# Side-chain replacements in a minibinder against a MazG-related protein

The site on this MazG-related protein, from Bacteria candidate phyla, posed a mixed chemical problem. Leucine, isoleucine and proline side chains offered a nonpolar surface, but an aspartate, a lysine and a glutamine lay beside them. A binder had to cover the first group without stripping water from the second and leaving it unpaired. All structures and binding effects described here were computed, and none was measured.

Target sequence: MNKQAPREALQWITDILLQHKIPFQITGGLAGIVYGSGRSLNDIDIDVPEDRMQEIVSDVKKYIEFGPERYKDENWDLMVLTLNYKGQSIDLGGTDTTKTFDKNHKQWFLAPCNLSSAQIHDVLGTPLPVVHPKDYIIYKRSLNRTIHGEAIDQIDAVAAENFLRSQ

Starting binder, 63 residues: MTILEEFKEMKKEVKEKTNTLEGLEDAMKIFLDLAKNAKDQIETVLYYRIYSSLLKKYEEMKQ

In silico complex, binder last:
């Protein structure tokens, strides 16, 4: 319905990345929405080379909530830069040294992103690079989280599988 | 001039000059080809944005 605030935040951060010529890809729940998940948008998640995050700090400084800094929880071990732009959460995650906990093998794996495989899709009215659906499926099946009783990663993976079948 | 400013000016100019369905179809092909043959992701995205803007104008004109 009214997507103006998320759209503004998305354009703001991605224009900064484009201006600095930093490659990136939309991922997370927003990529799931692009692939047809039907879930509500929460955070804007973007994969960015961690060694390029410092380049944009001065541009985003007043909106930083955390990082750039190494962060680890039960699912990820990665460099993050977390922003809040006028009420919209934006999470920049590293691409090259990220480790994820694979629920199927019950162990940590190095899980680098391949930004060169990203596909351009319409994201909230703006053409942007989005994680390739094949890579997204692998990532989401590996994470396999249930949040508030919903298997959100499985929902996202199914959407991307359906998207691939319709191509 | 920054890369964003350059592409914004290019988008504005091509939109102002293309006011027929045939002209829009031709321009859309050109910018899609430029995006497809761009040498990095940044230019790919920026050319694709021009393509998408032309497509929107084309769809509006077709109604």
């Amino acid at each position: 319905m009214n997507k103006q605030a998320p759209r503004e935040a998305l354009q703001w951060i991605t224009d900064i990345l484009l201006q600095h010529k930093i490659p990136f890809q939309i991922t997370g729940g927003l990529a799931g929405i692009v692939y047809g998940s039907g879930r509500s948008l929460n955070d804007i998640d973007i994969d960015v080379p961690e060694d390029r995050m410092q380049e944009i700090v001065s541009d985003v400084k007043k909106y930083i909530e955390f990082g750039p800094e190494r962060y680890k929880d039960e699912n990820w071990d990665l460099m993050v830069l977390t922003l809040n732009y006028k009420g919209q959460s934006i999470d920049l995650g590293g691409t090259d040294t990220t480790k994820t906990f694979d629920k199927n093998h019950k162990q940590w794996f190095l899980a680098p992103c391949n930004l060169s495989s990203a596909q351009i899709h319409d994201v909230l009215g703006t053409p942007l690079p989005v994680v390739h659906p094949k890579d997204y499926i692998i990532y989401k099946r590996s994470l396999n989280r249930t949040i508030h009783g919903e298997a959100i990663d499985q929902i996202d993976a199914v959407a991307a599988e359906n998207f691939l079948r319709s191509q | 001039m920054t890369i964003l400013e350059e592409f914004k000016e290019m988008k504005k100019e091509v939109k102002e000059k293309t006011n027929t369905l045939e002209g829009l179809e031709d321009a859309m092909k050109i910018f899609l080809d430029l995006a497809k043959n761009a040498k990095d992701q940044i230019e790919t995205v920026l050319y694709y944005r021009i393509y998408s803007s032309l497509l929107k104008k084309y769809e509006e004109m077709k109604q």

The binder's third helix supplied most of the starting interface, through Gln41, Ile42, Thr44, Val45, Tyr48 and Arg49, with Thr2 and Leu4 contributing near the N terminus. Each step was made from, and compared with, the best design up to that point, called the parent.

## Step 1: Leu4His

The model estimated that Leu4His greatly diminished binding. In the first helix, Leu4 had rested against target Asp15 and Leu18, whereas the histidine variant could not be placed reliably. A polar ring probably substituted poorly for an aliphatic side chain here.

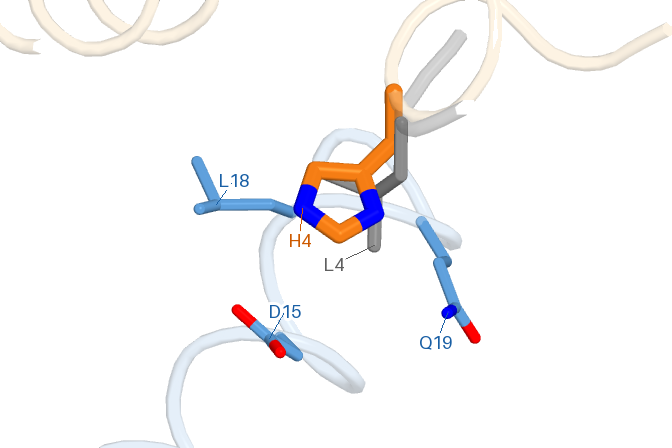
Leu4His near target Asp15, Leu18 and Gln19, with the old side chain gray, the new one orange and target residues blue. These views use one predicted model apiece and draw its polar contacts as dashes; a bond that most other predictions lack is treated as absent in the text.

## Step 2: Ser52Met

The predicted outcome for Ser52Met, relative to the parent, was a loss. Ser52, in the third helix, only grazed target Pro127, and methionine packed against it. The fuller contact did not explain the decline.

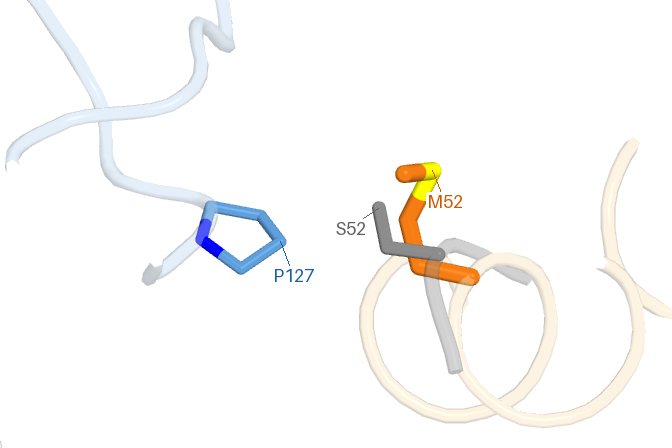
Ser52Met beside target Pro127.

## Step 3: Gln41Glu and Ile42Val

The variant with Gln41Glu and Ile42Val was expected to lose much of its affinity. Glutamate retained glutamine's contacts with target Pro23 and Pro129 and its hydrogen bond to the Phe24 backbone, while valine still met target Leu18 and Lys21. A charge between two prolines may have been costly to desolvate, but the two replacements were not separated.

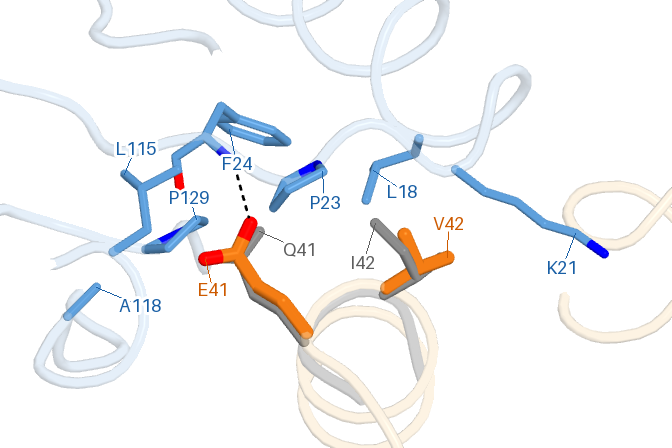
Gln41Glu and Ile42Val with target Leu18, Lys21, Pro23, Phe24 and Pro129.

## Step 4: Leu4Ala

With Leu4Ala, predicted binding weakened sharply. No dependable bound arrangement remained, presumably because a methyl group could not reproduce leucine's packing on target Asp15 and Leu18. Together with the histidine result, this suggested that position 4 needed both size and aliphatic character.

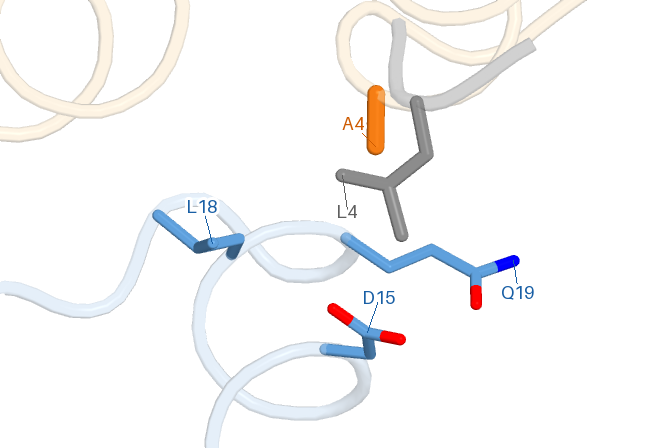
Leu4Ala near target Asp15, Leu18 and Gln19.

## Step 5: Leu34Lys and Tyr58Arg

Per the model, Leu34Lys with Tyr58Arg probably raised affinity, and this variant became the parent. Neither position, in the second and third helices respectively, made steady contact with the target before or after. Charged side chains may have suited the binder's own surface better, but the interface offered no explanation.

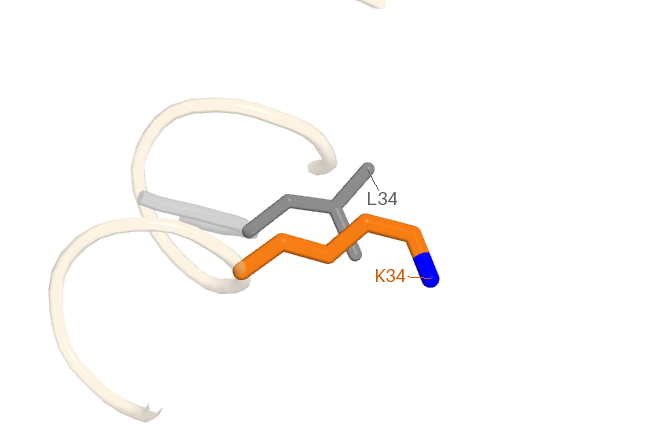
Leu34Lys, with no target residue close enough to be drawn.

## Step 6: Gln41Ala and Leu46Ala

The model estimated that Gln41Ala with Leu46Ala severely reduced binding. The variant had no well-defined position on the target. Alanine at 41 lacked the amide that had bonded to the target Phe24 backbone, and most of the bulk that had met Pro23 and Pro129. Leu46 had only brushed target Leu18, although it may also have supported the binder's fold, so either truncation could have contributed.

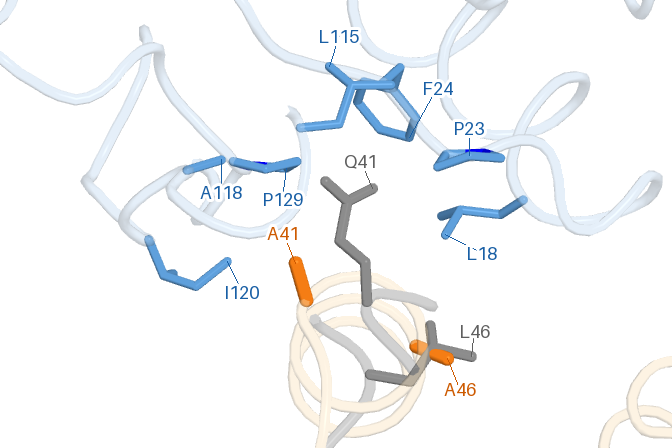
Gln41Ala and Leu46Ala with target Leu18, Pro23, Phe24 and Pro129.

## Step 7: Glu9Ala, Lys11Glu, Leu55Lys and Glu60Lys

The computed outcome for Glu9Ala, Lys11Glu, Leu55Lys and Glu60Lys was a gain, and all four were carried forward. The first two lay in the first helix and the others in the third, all without lasting target contact in either form. Elsewhere, binder Ile3 began to pack against target Lys21. An indirect adjustment of the first helix was plausible, but no single replacement could be credited.

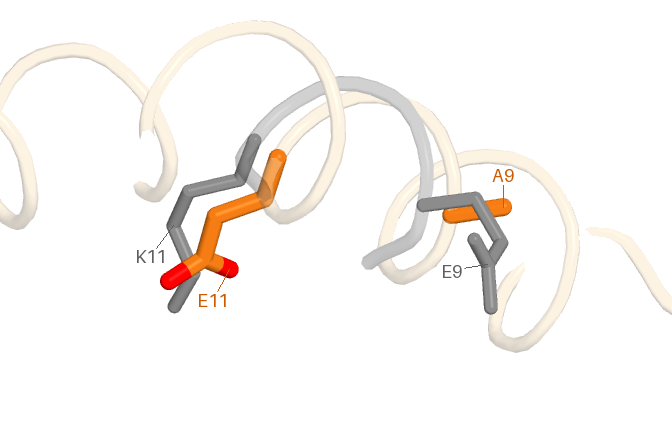
Glu9Ala and Lys11Glu, with no target residue near enough to appear.

## Step 8: Ile42Thr

The Ile42Thr variant was predicted to gain affinity and became the new parent. Threonine packed against target Leu18 and Lys21, as isoleucine had. It keeps the branched beta carbon but is smaller and carries a hydroxyl, which may have suited a position between a nonpolar residue and a charged one. No new hydrogen bond appeared.

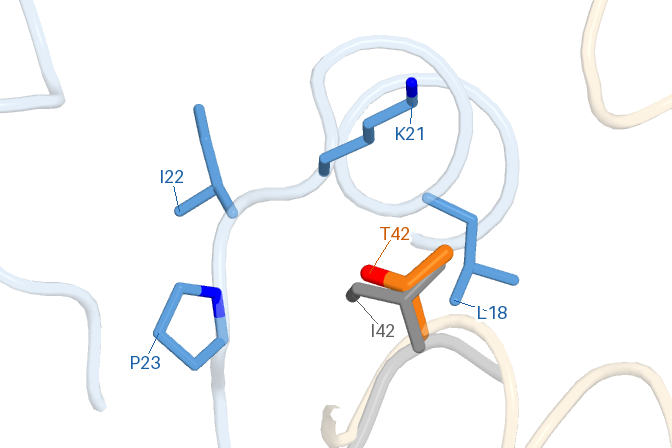
Ile42Thr with target Leu18, Lys21, Ile22 and Pro23.

## Step 9: Thr2Val and Gln41Glu

With Thr2Val and Gln41Glu, modelled binding weakened. In the N-terminal loop, valine kept only a marginal contact with target Gln19, although binder Leu4 gained packing and a backbone hydrogen bond there. Glu41 again preserved glutamine's contacts. Its presence in two unfavorable variants suggested a preference for the neutral amide, though neither isolated it.

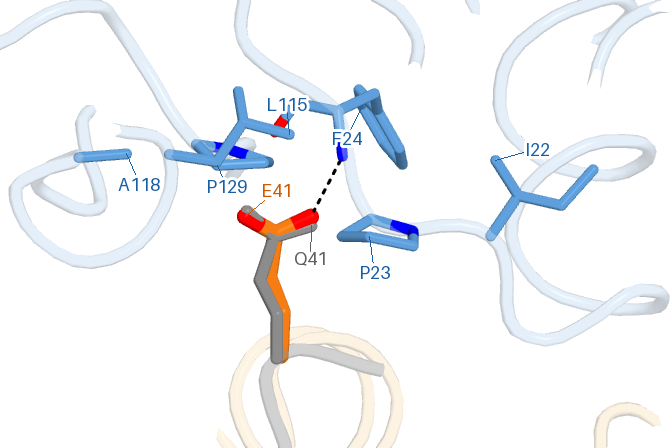
Gln41Glu with target Ile22, Pro23, Phe24 and Pro129.

## Step 10: Gln41Met and Arg49Phe

Per the model, Gln41Met with Arg49Phe probably lowered affinity by a wide margin. In the parent, Arg49 formed a salt bridge with target Asp15 and lay against Pro127, while Gln41 bonded to the target backbone. Two nonpolar side chains could not reproduce those polar interactions, which may be why no credible complex emerged.

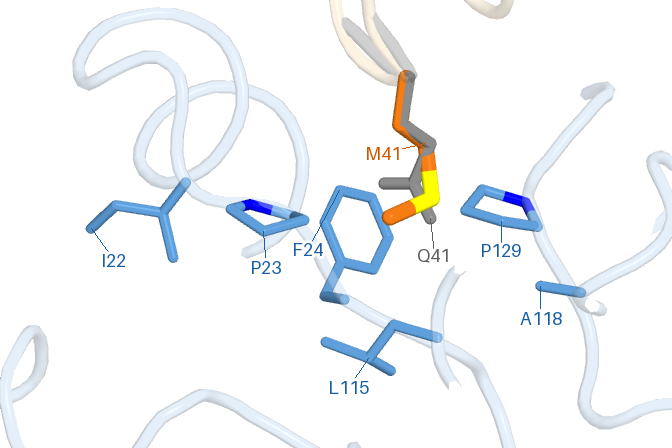
Gln41Met, laid onto the earlier design's pose, near target Pro23, Phe24 and Pro129.

## Step 11: Glu16Lys, Thr42Ile, Val45Ile and Ser52Lys

The model estimated that Glu16Lys, Thr42Ile, Val45Ile and Ser52Lys together greatly diminished binding. Ile45 added target Phe24 to valine's contacts with Leu18 and Pro129, and Lys52 settled against target Pro127. Position 42 kept its partners, and position 16, in the first helix, had none. Reversing the favorable threonine replacement probably contributed, and crowding at 45 may have too, but the contacts alone did not account for the loss.

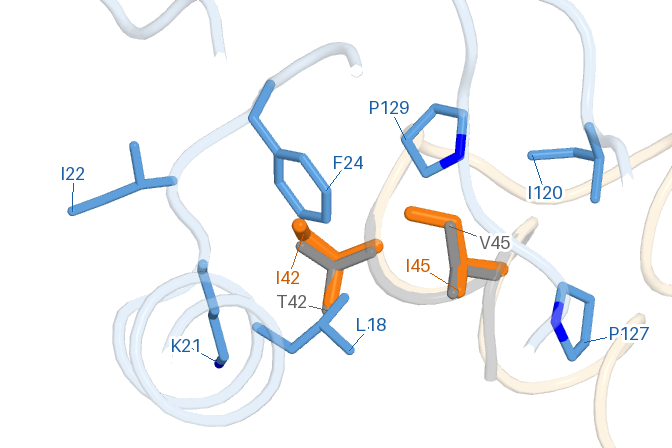
Val45Ile and Thr42Ile with target Leu18, Lys21, Phe24 and Pro129.

## Step 12: Thr44Asp

Against the parent, the predicted outcome for Thr44Asp was a large loss. Thr44 had packed against target Ile120, and the aspartate variant's placement became uncertain. The likely cause was a carboxylate facing a hydrocarbon side chain that could not compensate for displaced water.

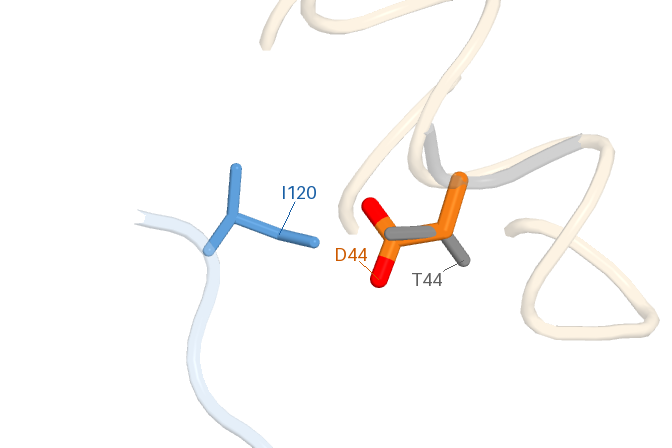
Thr44Asp, laid onto the earlier design's pose, beside target Ile120.

## Step 13: Arg49Ala

The Arg49Ala variant was expected to lose affinity heavily. Alanine could neither pair with target Asp15 nor match arginine's reach to Pro127, and the binder found no settled orientation. This single replacement showed that the prediction depended on Arg49, without distinguishing its charge from its packing.

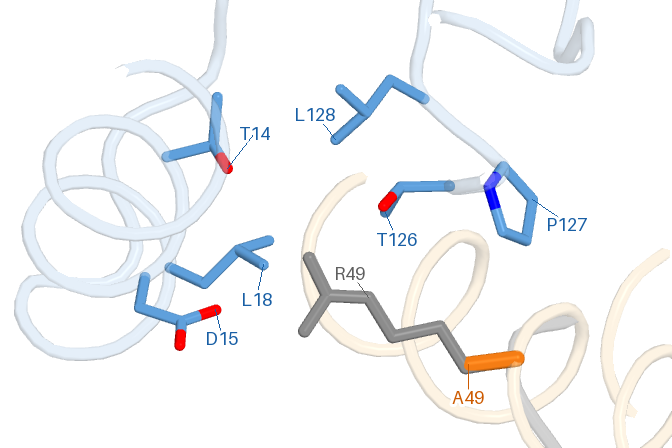
Arg49Ala, superimposed on the earlier design's pose, near target Asp15, Leu18 and Pro127.

## Step 14: Leu46Pro

With Leu46Pro, computed binding fell steeply. Leu46 had made only glancing contact with target Leu18, yet the variant yielded no reliable complex. Proline lacks the backbone NH needed for helical hydrogen bonding, so it probably distorted the helix carrying most of the interface.

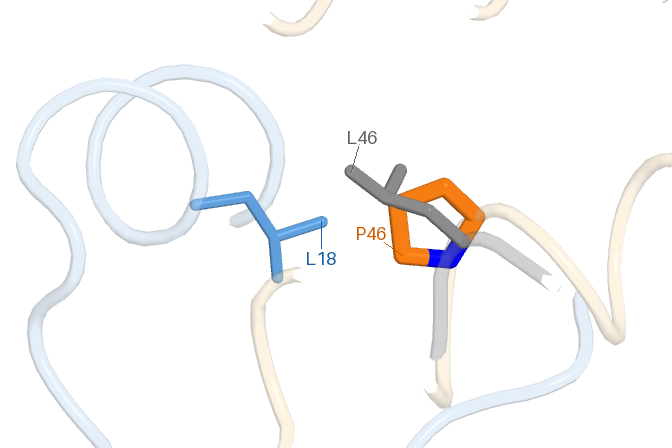
Leu46Pro near target Leu18.

## Step 15: Glu6Ile, Thr18Asn, Gly23Glu and Ser52Tyr

Per the model, Glu6Ile, Thr18Asn, Gly23Glu and Ser52Tyr probably left affinity about the same, and the parent was retained. The first three, in the first helix, the following loop and the second helix, had no steady target partners. Tyr52 packed against target Asp122 and Pro127, while binder Arg49 lost its own Pro127 contact. One contact may simply have been traded for another.

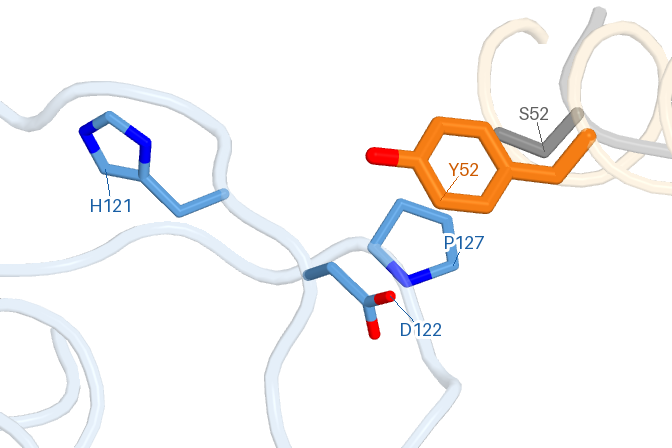
Ser52Tyr with target His121, Asp122 and Pro127.

## Step 16: Ile3Leu, Leu4Ser, Gln41Leu and Tyr48Val

The model estimated that Ile3Leu, Leu4Ser, Gln41Leu and Tyr48Val cut binding drastically. In the parent, Ile3 now met target Gln19, Leu4 met Asp15, and Tyr48 covered target Ile120 and Pro127. The variant altered all three side chains, removed the Gln41 amide, and could not be positioned with confidence. Earlier losses made positions 4 and 41 plausible causes, leaving the importance of Tyr48 unresolved.

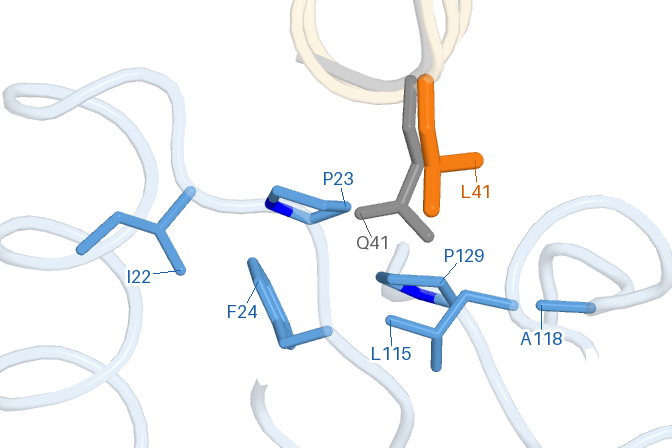
Gln41Leu with target Ile22, Pro23, Phe24 and Pro129.

## Step 17: Ile3Lys and Arg49Leu

The predicted outcome for Ile3Lys with Arg49Leu was a large loss, with no convincing bound structure. Lysine replaced a nonpolar contact with target Gln19, and leucine could not form the salt bridge to target Asp15. The result agreed with the other replacements of Arg49, although Ile3Lys may have added to it.

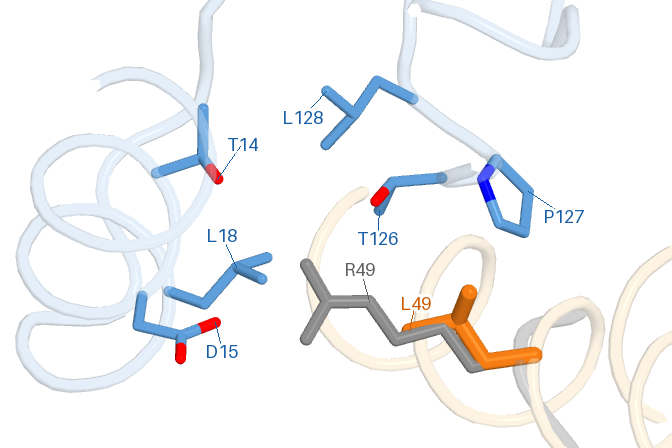
Arg49Leu, laid onto the earlier design's pose, near target Asp15, Leu18 and Pro127.

## The resulting design

The best design was the one from step 8, with predicted binding far better than that of the starting binder. It carried Glu9Ala, Lys11Glu, Leu34Lys, Ile42Thr, Leu55Lys, Tyr58Arg and Glu60Lys, of which only Ile42Thr lay in steady contact with the target.

Final sequence: MTILEEFKAMEKEVKEKTNTLEGLEDAMKIFLDKAKNAKDQTETVLYYRIYSSLKKKREKMKQ

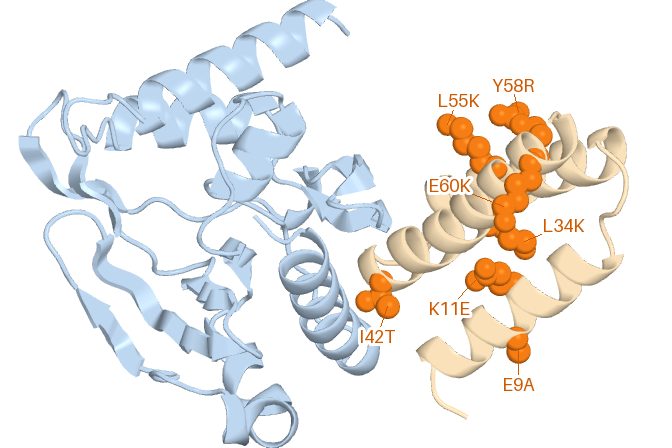
The whole final complex, with the target pale blue, the binder pale orange and side chains that differ from the start as orange spheres.

## What the predictions favored

The predictions favored an intact third helix that presented nonpolar contacts between two polar anchors. One was arginine at binder position 49, paired with target Asp15. The other was neutral glutamine at 41, lying against target Pro23 and Pro129 and bonded to the Phe24 backbone, although it was only ever replaced in combination. Between them, threonine was preferred to isoleucine at 42 and to aspartate at 44. Binder Val45 covered target Leu18 and Pro129, and Tyr48 covered Ile120 and Pro127, but neither was varied alone. In the first helix, position 4 favored a sizeable aliphatic side chain such as leucine.

The predictions argued against removing either anchor, placing a carboxylate at 44 or probably at 41, shrinking or polarizing Leu4, and putting proline in the binding helix. Larger side chains at 52 added contact, but no variant carrying one improved predicted binding. The computed gains came from preserving the main contacts, using a smaller, more polar residue at 42, and changing groups of residues away from the interface.